Biochemist: A phenylalanine stands out on a strand of our target, a bacterial PqqD family protein, and a nanobody is modelled against it.

The target sequence is MSTPNEAPSLETAYRPRAELQSTVMEGEAVIVDLKSNLYFTLNATGTLVWETLERGAPLREAVARLQEHFEVTEAQARADVESLAKELLSSGLIHPRAD

The starting nanobody is QVQLQESGGGTVQPGGSLKLSCSAAPELFSSLKKNGWFRQAPGQEREFVAGITSNGALSYYADSVKGRFTISRDNAMNAVYLQMNSVKAEDTAVYYCAARDPLDRRRDPAGAKYWGQGTQVTVSS

In silico complex, binder last:
């Protein structure tokens, strides 16, 4: 049974939705989505991923950045990045970058 | 069979703090995709308060509690917490712990939810 949901690709660059307002407070990102009236926070690893996406870099760079800053295996960092990207996509916070 | 259990409710003064806990059996806890808190005041519909992903990387909140409440997850303790700070009279409600069904067989991602029995929070002088 195939899943129709879009899976994140490590080669794809994703971008935050333009209408979001975000800032980093004490090492953790805070995101305000005025359209949904929801307020999101990211922990330290999630914030590093988010900052990579804000630069327009592909997800594989987020994996590398996690390994540079945390004691994690490549497999664990890949799993964490893929899981978070999926949650950000499903929450409407990011979209694939056109180029 | 599924059991979520809230604790930590009680009476608190306006401006005060309270910490709610939600626990589940370890097998259930590890399989849940998202955990959250809802609340219901008498005569009102149940409303969303806060949610957190299973790995804790992303948390989200209703606008009415932003900056005042913090959801957290402790996988070693198989628990989810709601830290309530700067409480207001309108925070008076029964607070329910909830989790999404990890099985998506009904194709509805907001489908079946697991709920606790509720814990009363009363904000009064």
């Amino acid at each position: 049974m195939s899943t129709p949901n879009e899976a994140p690709s490590l080669e794809t660059a994703y971008r935050p939705r333009a209408e979001l307002q975000s800032t980093v407070m004490e090492g953790e990102a805070v995101i305000v989505d005025l359209k949904s009236n929801l307020y999101f926070t990211l922990n330290a690893t999630g914030t590093l991923v988010w900052e990579t996406l804000e630069r327009g870099a592909p997800l594989r760079e987020a994996v590398a950045r996690l390994q540079e800053h945390f004691e994690v295996t490549e497999a664990q960092a890949r799993a964490d990045v893929e899981s978070l990207a999926k949650e950000l996509l499903s929450s409407g916070l990011i979209h694939p970058r056109a180029d | 069979q599924v059991q979520l259990q809230e604790s930590g409710g009680g009476t608190v003064q306006p401006g005060g703090s309270l910490k709610l806990s939600c626990s589940a059996a370890p097998e259930l806890f590890s399989s849940l995709k998202k955990n959250g808190w809802f609340r219901q005041a008498p005569g009102q519909e149940r409303e969303f308060v806060a949610g957190i992903t299973s790995n804790g990387a992303l948390s989200y909140y209703a606008d009415s509690v932003k900056g005042r409440f913090t959801i957290s997850r402790d996988n070693a303790m198989n628990a989810v917490y709601l830290q309530m700070n700067s409480v207001k009279a309108e925070d008076t409600a029964v607070y329910y712990c909830a989790a999404r069904d990890p099985l998506d067989r009904r194709r509805d991602p907001a489908g079946a939810k697991y709920w606790g029995q509720g814990t009363q929070v009363t904000v009064s002088s």

How do they meet?

Structural biologist: All the structures and binding outcomes here come from computation, and none from measurement. Numbering is sequential along each chain, not an antibody scheme. That phenylalanine is target F40, in a stretch of strand from N37 to L42, beside a helix carrying D80, L84, E87 and L88. The nanobody's A57, S59, Y61 and D63 pair backbone to backbone with target N43, T41, Y39 and N37, respectively. Its L58 lies against F40, L42, E87 and L88, and its K34 forms a salt bridge with E87. Each mutant is compared with the baseline, the best design so far.

Biochemist: What happens with A57S and S59W in the nanobody's CDR2?

Structural biologist: The predicted effect is strongly negative. The original residues hydrogen-bond through their backbones to target N43 and T41, but the mutant has no reliable pose. A polar group at 57 or a large ring at 59 might disturb that pairing.

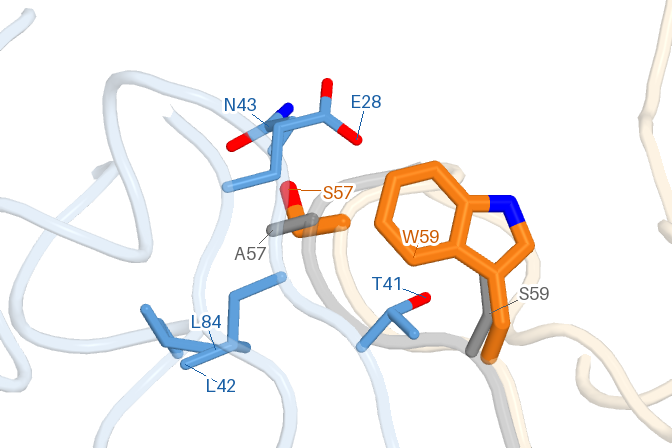
S59W and A57S near target T41, L42 and N43, with old side chains gray, new ones orange and target residues blue. In every panel, a dashed line is a polar contact in that particular model; the text follows the consensus of the predictions, so the two can differ.

Biochemist: And N55S, A57S and S59N?

Structural biologist: Again a strongly negative predicted effect, with no trustworthy placement. Binder N55 only grazes target N43 and S83 in the baseline. Both mutants so far share A57S, which makes it a suspect, though it never appears alone.

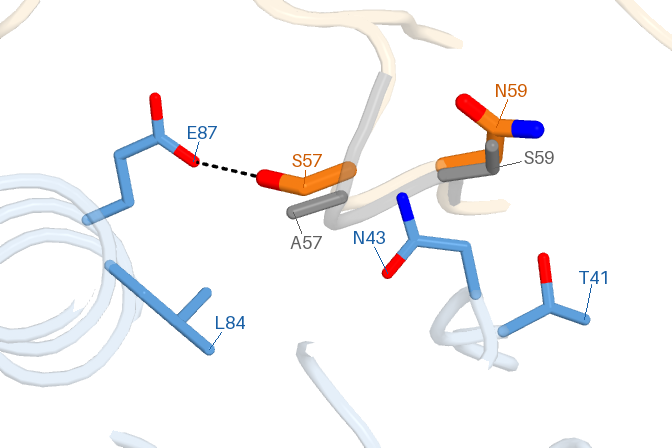
A57S and S59N beside target T41, N43 and L84.

Biochemist: What about S31R in CDR1, with A57M and S59A?

Structural biologist: Their predicted effect is positive, and this becomes the baseline. M57 keeps alanine's backbone bond to target N43 and adds packing against N43, T45, D80 and L84. A59 still pairs with T41, while neither residue at 31 makes lasting contact. I infer that the long, flexible methionine fills space alanine leaves empty, but the three mutations share the credit.

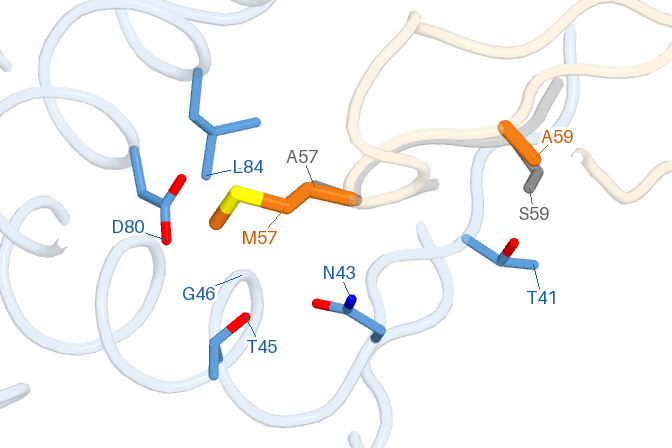
A57M and S59A with target T41, N43, T45, D80 and L84.

Biochemist: How do K34S, G56L and Y60D fare?

Structural biologist: They have a large negative predicted effect, and the complex is no longer modelled with confidence. Serine cannot supply K34's salt bridge to target E87, and aspartate puts a charge where Y60 rests on F40. Leucine also restricts the backbone at G56, which brushes N43. Any of these could matter.

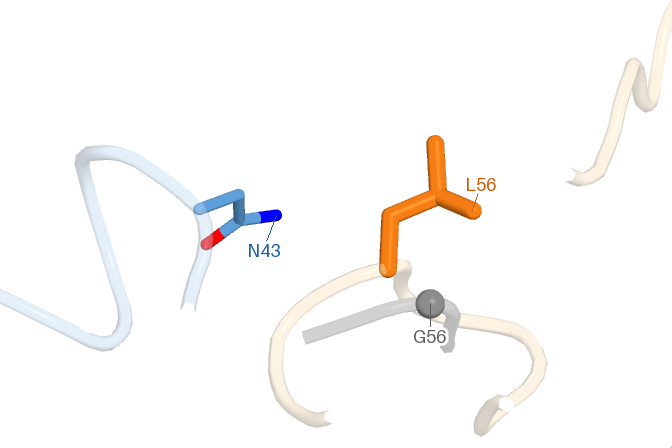
G56L next to target N43.

Biochemist: What does L58Y do by itself?

Structural biologist: Its predicted effect is strongly negative. Leucine packs against target F40, L42 and L88. Tyrosine keeps those, adds L84, E87 and L93, and hydrogen-bonds to S91, while binder F48 loses contact with target L38. Perhaps the ring fits only by shifting the nanobody. More contacts need not mean a better fit.

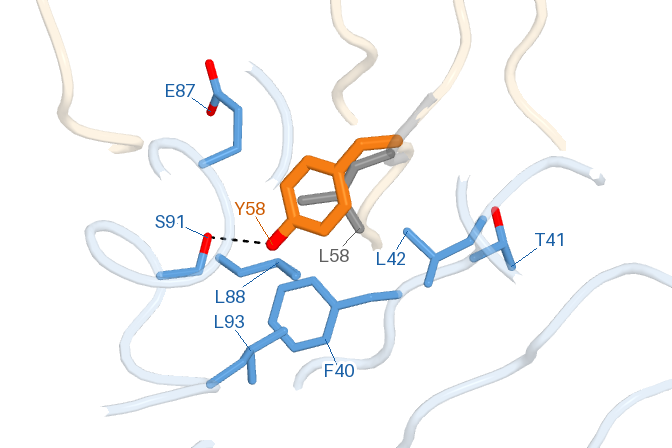
L58Y among target F40, L42, L88, S91 and L93.

Biochemist: Take K34L, M57L and, in CDR3, L103S.

Structural biologist: That combination is negative in the prediction. L34 gives up the salt bridge and packing with target E87. L57 keeps the backbone bond to N43, but of methionine's packing partners it retains only L84. Position 103 stays clear of the target either way, so the losses at 34 and 57 are the likelier causes.

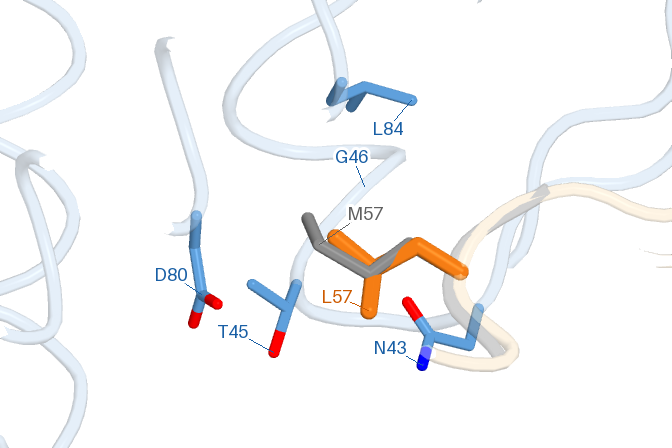
M57L facing target N43, T45, D80 and L84.

Biochemist: And L58K alone?

Structural biologist: The predicted effect is heavily negative, and no dependable pose emerges. Leucine sits among target F40, L42 and L88, all hydrophobic. Lysine would bring a charge into that pocket, where shedding its water is probably too costly.

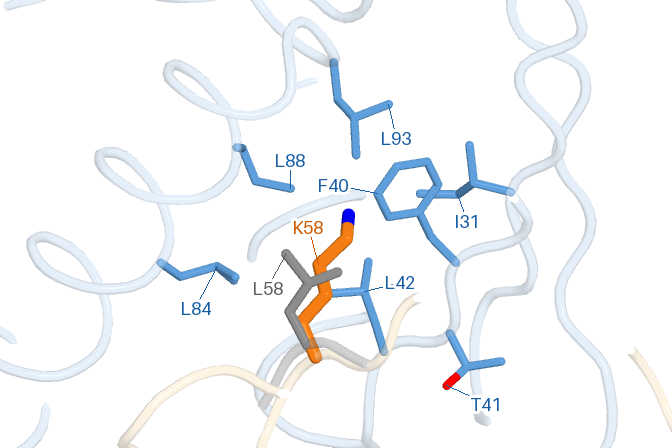
L58K laid onto the earlier design's pose, near target F40, L42 and L88.

Biochemist: How about M57I with Y60L?

Structural biologist: For that pair, a strongly negative effect is predicted. I57 retains methionine's contacts, and L60 touches target L38 as well as tyrosine's partner, F40. Binder F48, however, loses L38. The contacts hardly explain so large a drop, although leucine may be a poor substitute for an aromatic ring against F40.

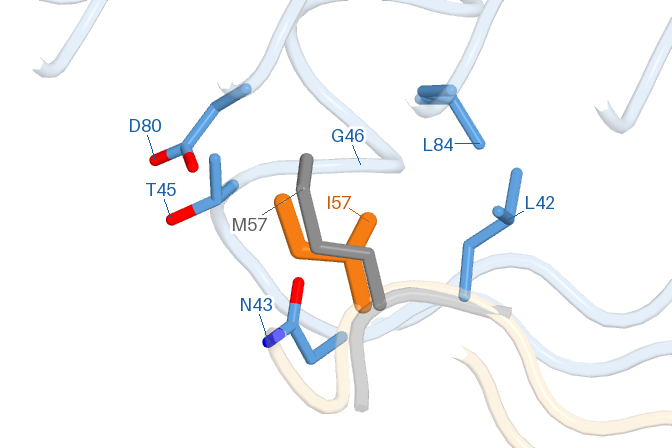
M57I beside target N43, T45, D80 and L84.

Biochemist: What comes of K34P and T53N?

Structural biologist: The predicted effect is negative. N53 lies against target E87 as threonine does, but P34 loses lysine's packing and salt bridge there. That echoes the K34L mutant and suggests the charge pair is useful, though proline could also distort CDR1.

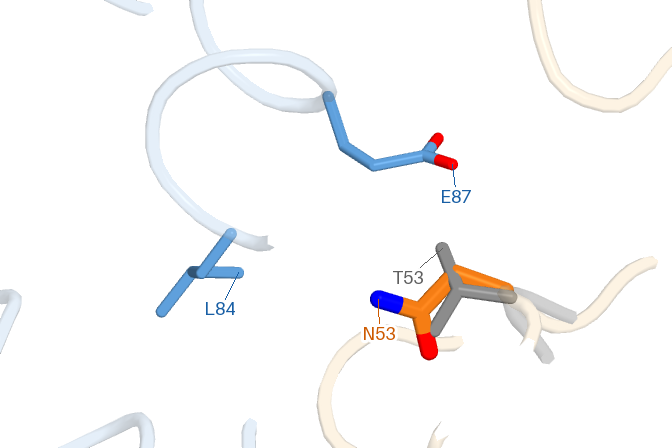
T53N near target L84 and E87.

Biochemist: And the single mutation M57Y?

Structural biologist: It comes out negative in the prediction. Tyrosine preserves methionine's contacts, reaches target G46 and hydrogen-bonds to D80. Those gains don't account for the result. Possibly a rigid ring adapts to this surface less well than a flexible chain.

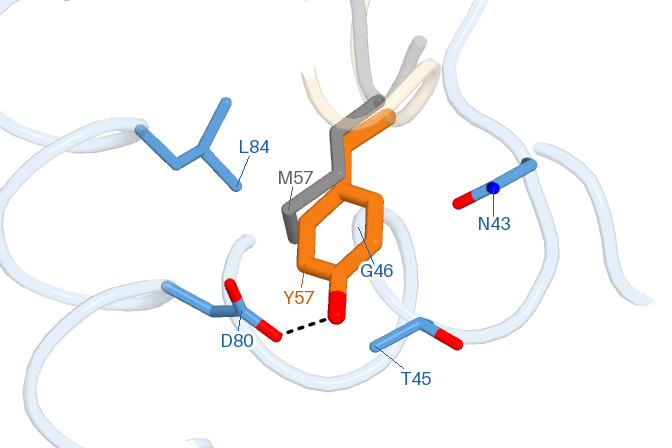
M57Y with target N43, T45, G46 and D80.

Biochemist: What of A59S, with A110L in CDR3?

Structural biologist: Here the predicted effect is positive, and both mutations enter the baseline. Position 59 returns to its starting serine, with the same backbone bond to target T41. Neither alanine nor leucine at 110 touches the target consistently. The contacts leave the gain unexplained, and I can't assign it to either mutation.

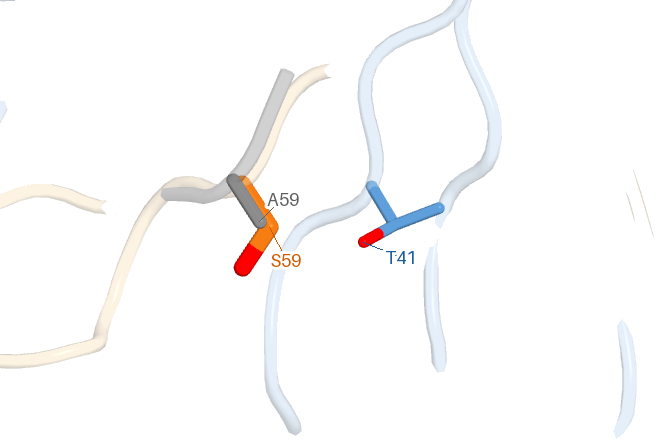
A59S opposite target T41.

Biochemist: How do M57K, L58I and S59G behave together?

Structural biologist: A large negative effect is predicted, without a credible pose. They alter M57's packing near target T45 and L84, L58's fit against F40, L42, L84 and L88, and the residue pairing with T41. Added charge, different branching and a looser backbone are all plausible causes.

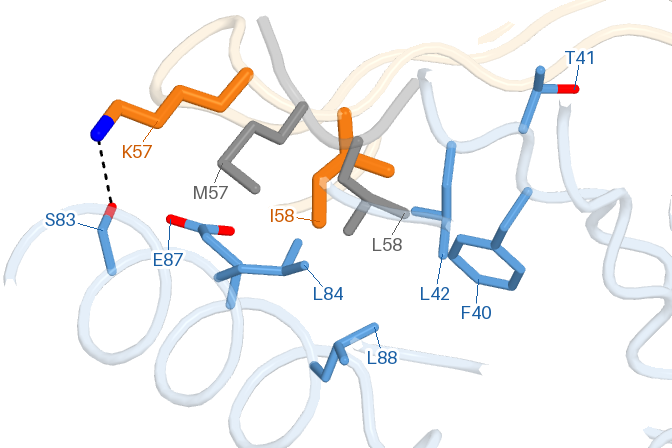
L58I and M57K near target F40, L42, L84 and L88.

Biochemist: And N55L, G56T and S59G?

Structural biologist: This set also has a strongly negative predicted effect and no settled placement. In the baseline, N55 merely skims target D80 and S83, and G56 skims N43, so they may matter more for the shape of CDR2. Glycine at 59 could also loosen the pairing with T41.

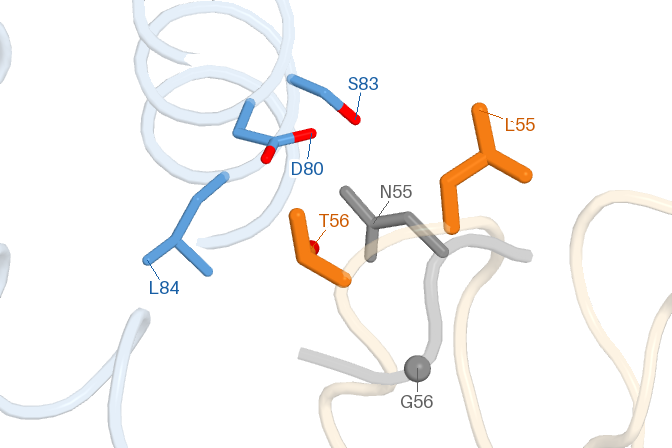
G56T and N55L laid onto the earlier design's pose, near target D80, S83 and L84.

Biochemist: What about N55G, L58F and S59I?

Structural biologist: The prediction is sharply negative, and the pose is too uncertain to read. Phenylalanine puts a ring in leucine's place against target F40 and L42, recalling L58Y. But isoleucine also adds bulk opposite T41, and glycine removes N55's light contact with the helix, so the cause stays open.

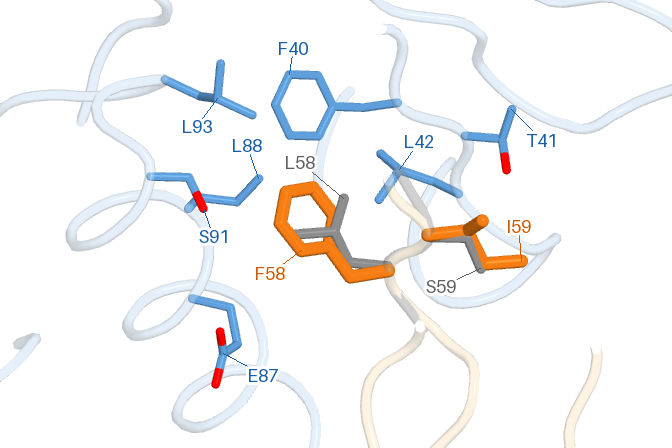
L58F and S59I with target F40, T41, L42 and L88.

Biochemist: And T53S, S59G and Y60L?

Structural biologist: Together they have a strongly negative predicted effect. S53 still touches target E87, G59 still pairs with T41, and L60 contacts L38 as well as F40. With so little visibly lost, the contacts offer no clear reason. Both S59G and Y60L do recur from other poorly performing mutants.

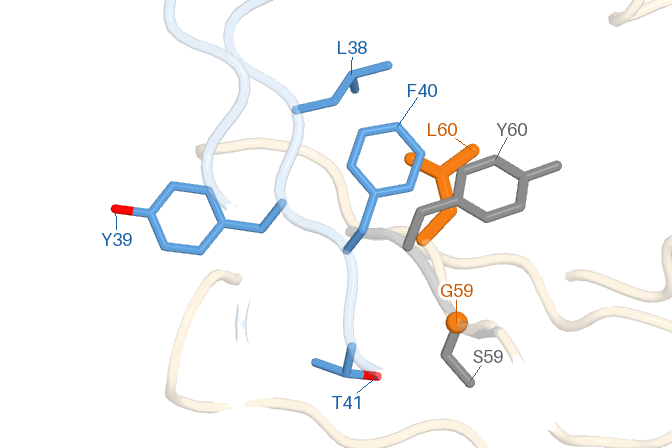
Y60L and S59G along target L38, Y39, F40 and T41.

Biochemist: How does the nanobody take G56L, L58Y and S59F?

Structural biologist: The effect on predicted binding is strongly negative. L56 gains a backbone hydrogen bond to target N43, and F59 packs on T41 while keeping its backbone bond. Y58 again extends beyond leucine's contacts to E87, S91 and L93, and binder G67 gains a backbone bond to Y39. Since L58Y is very unfavorable alone, it may be enough to explain this.

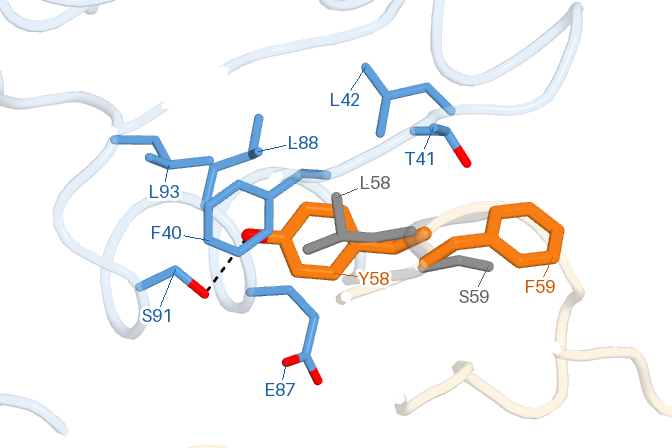
L58Y and S59F beside target F40, T41, S91 and L93.

Biochemist: What happens with T53H and M57T?

Structural biologist: Their predicted effect is far on the negative side. H53 keeps threonine's contact with target E87, and binder G67 picks up a backbone bond to Y39. T57 still pairs with N43 and touches L84, but loses methionine's packing on N43, T45 and D80. Its short reach is a plausible cause, though histidine may contribute.

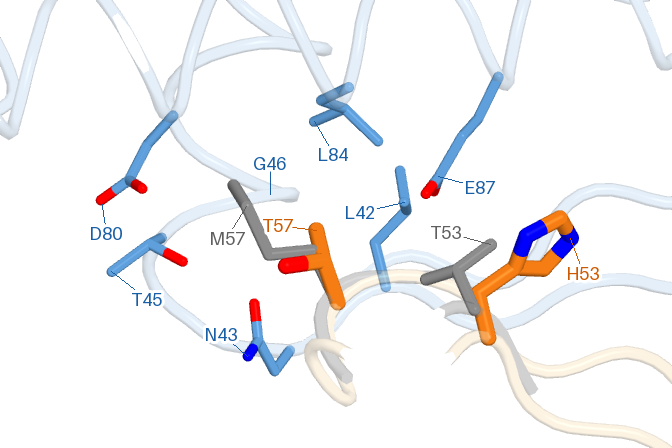
M57T and T53H with target N43, T45, D80, L84 and E87.

Biochemist: And T53I on its own?

Structural biologist: The predicted effect is positive, so it joins the baseline. Threonine packs against target E87, whereas isoleucine reaches both E87 and L84. It keeps threonine's branched shape but replaces the hydroxyl with an ethyl group, which probably suits the hydrophobic L84.

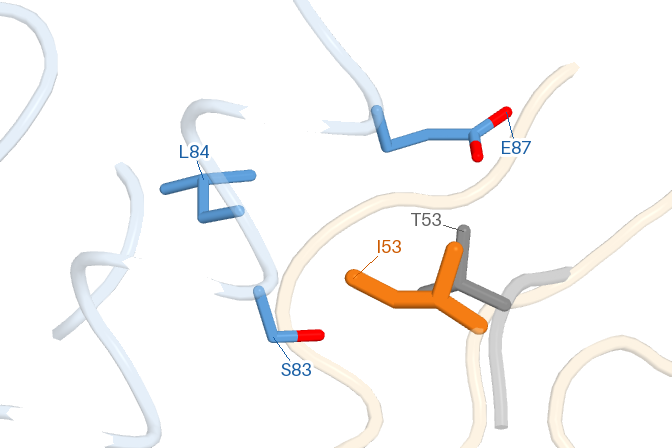
T53I against target S83, L84 and E87.

Biochemist: Which design is best overall?

Structural biologist: The one carrying S31R, T53I, A57M and A110L. Its predicted binding is far better than the start's, and its interface is modelled with confidence.

Its sequence is QVQLQESGGGTVQPGGSLKLSCSAAPELFSRLKKNGWFRQAPGQEREFVAGIISNGMLSYYADSVKGRFTISRDNAMNAVYLQMNSVKAEDTAVYYCAARDPLDRRRDPLGAKYWGQGTQVTVSS

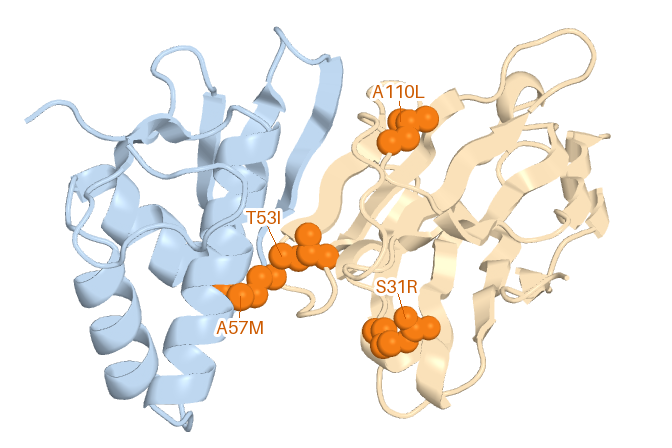
The whole final complex, with the target pale blue, the binder pale orange and side chains that differ from the start as orange spheres.

Biochemist: So what does this target want from a binder?

Structural biologist: The predictions favor backbone pairing with target N37, Y39, T41 and N43, supported by binder F48 against L38, and Y61 and K66 against Y39. At binder position 58, they favor leucine in the hydrophobic pocket of F40, L42, L84 and L88. Flexible methionine at 57 reaches toward T45 and D80, and hydrophobic isoleucine at 53 meets L84.

Less certainly, because these positions only change in combinations, they favor lysine at 34 for target E87, glycine at 56, serine at 59 and tyrosine at 60 against F40. They argue against tyrosine or lysine at 58, tyrosine at 57, and giving up the salt bridge. Above all, avoid choosing a side chain just because it touches more of the target, since tyrosine adds contacts at both 57 and 58 yet worsens predicted binding.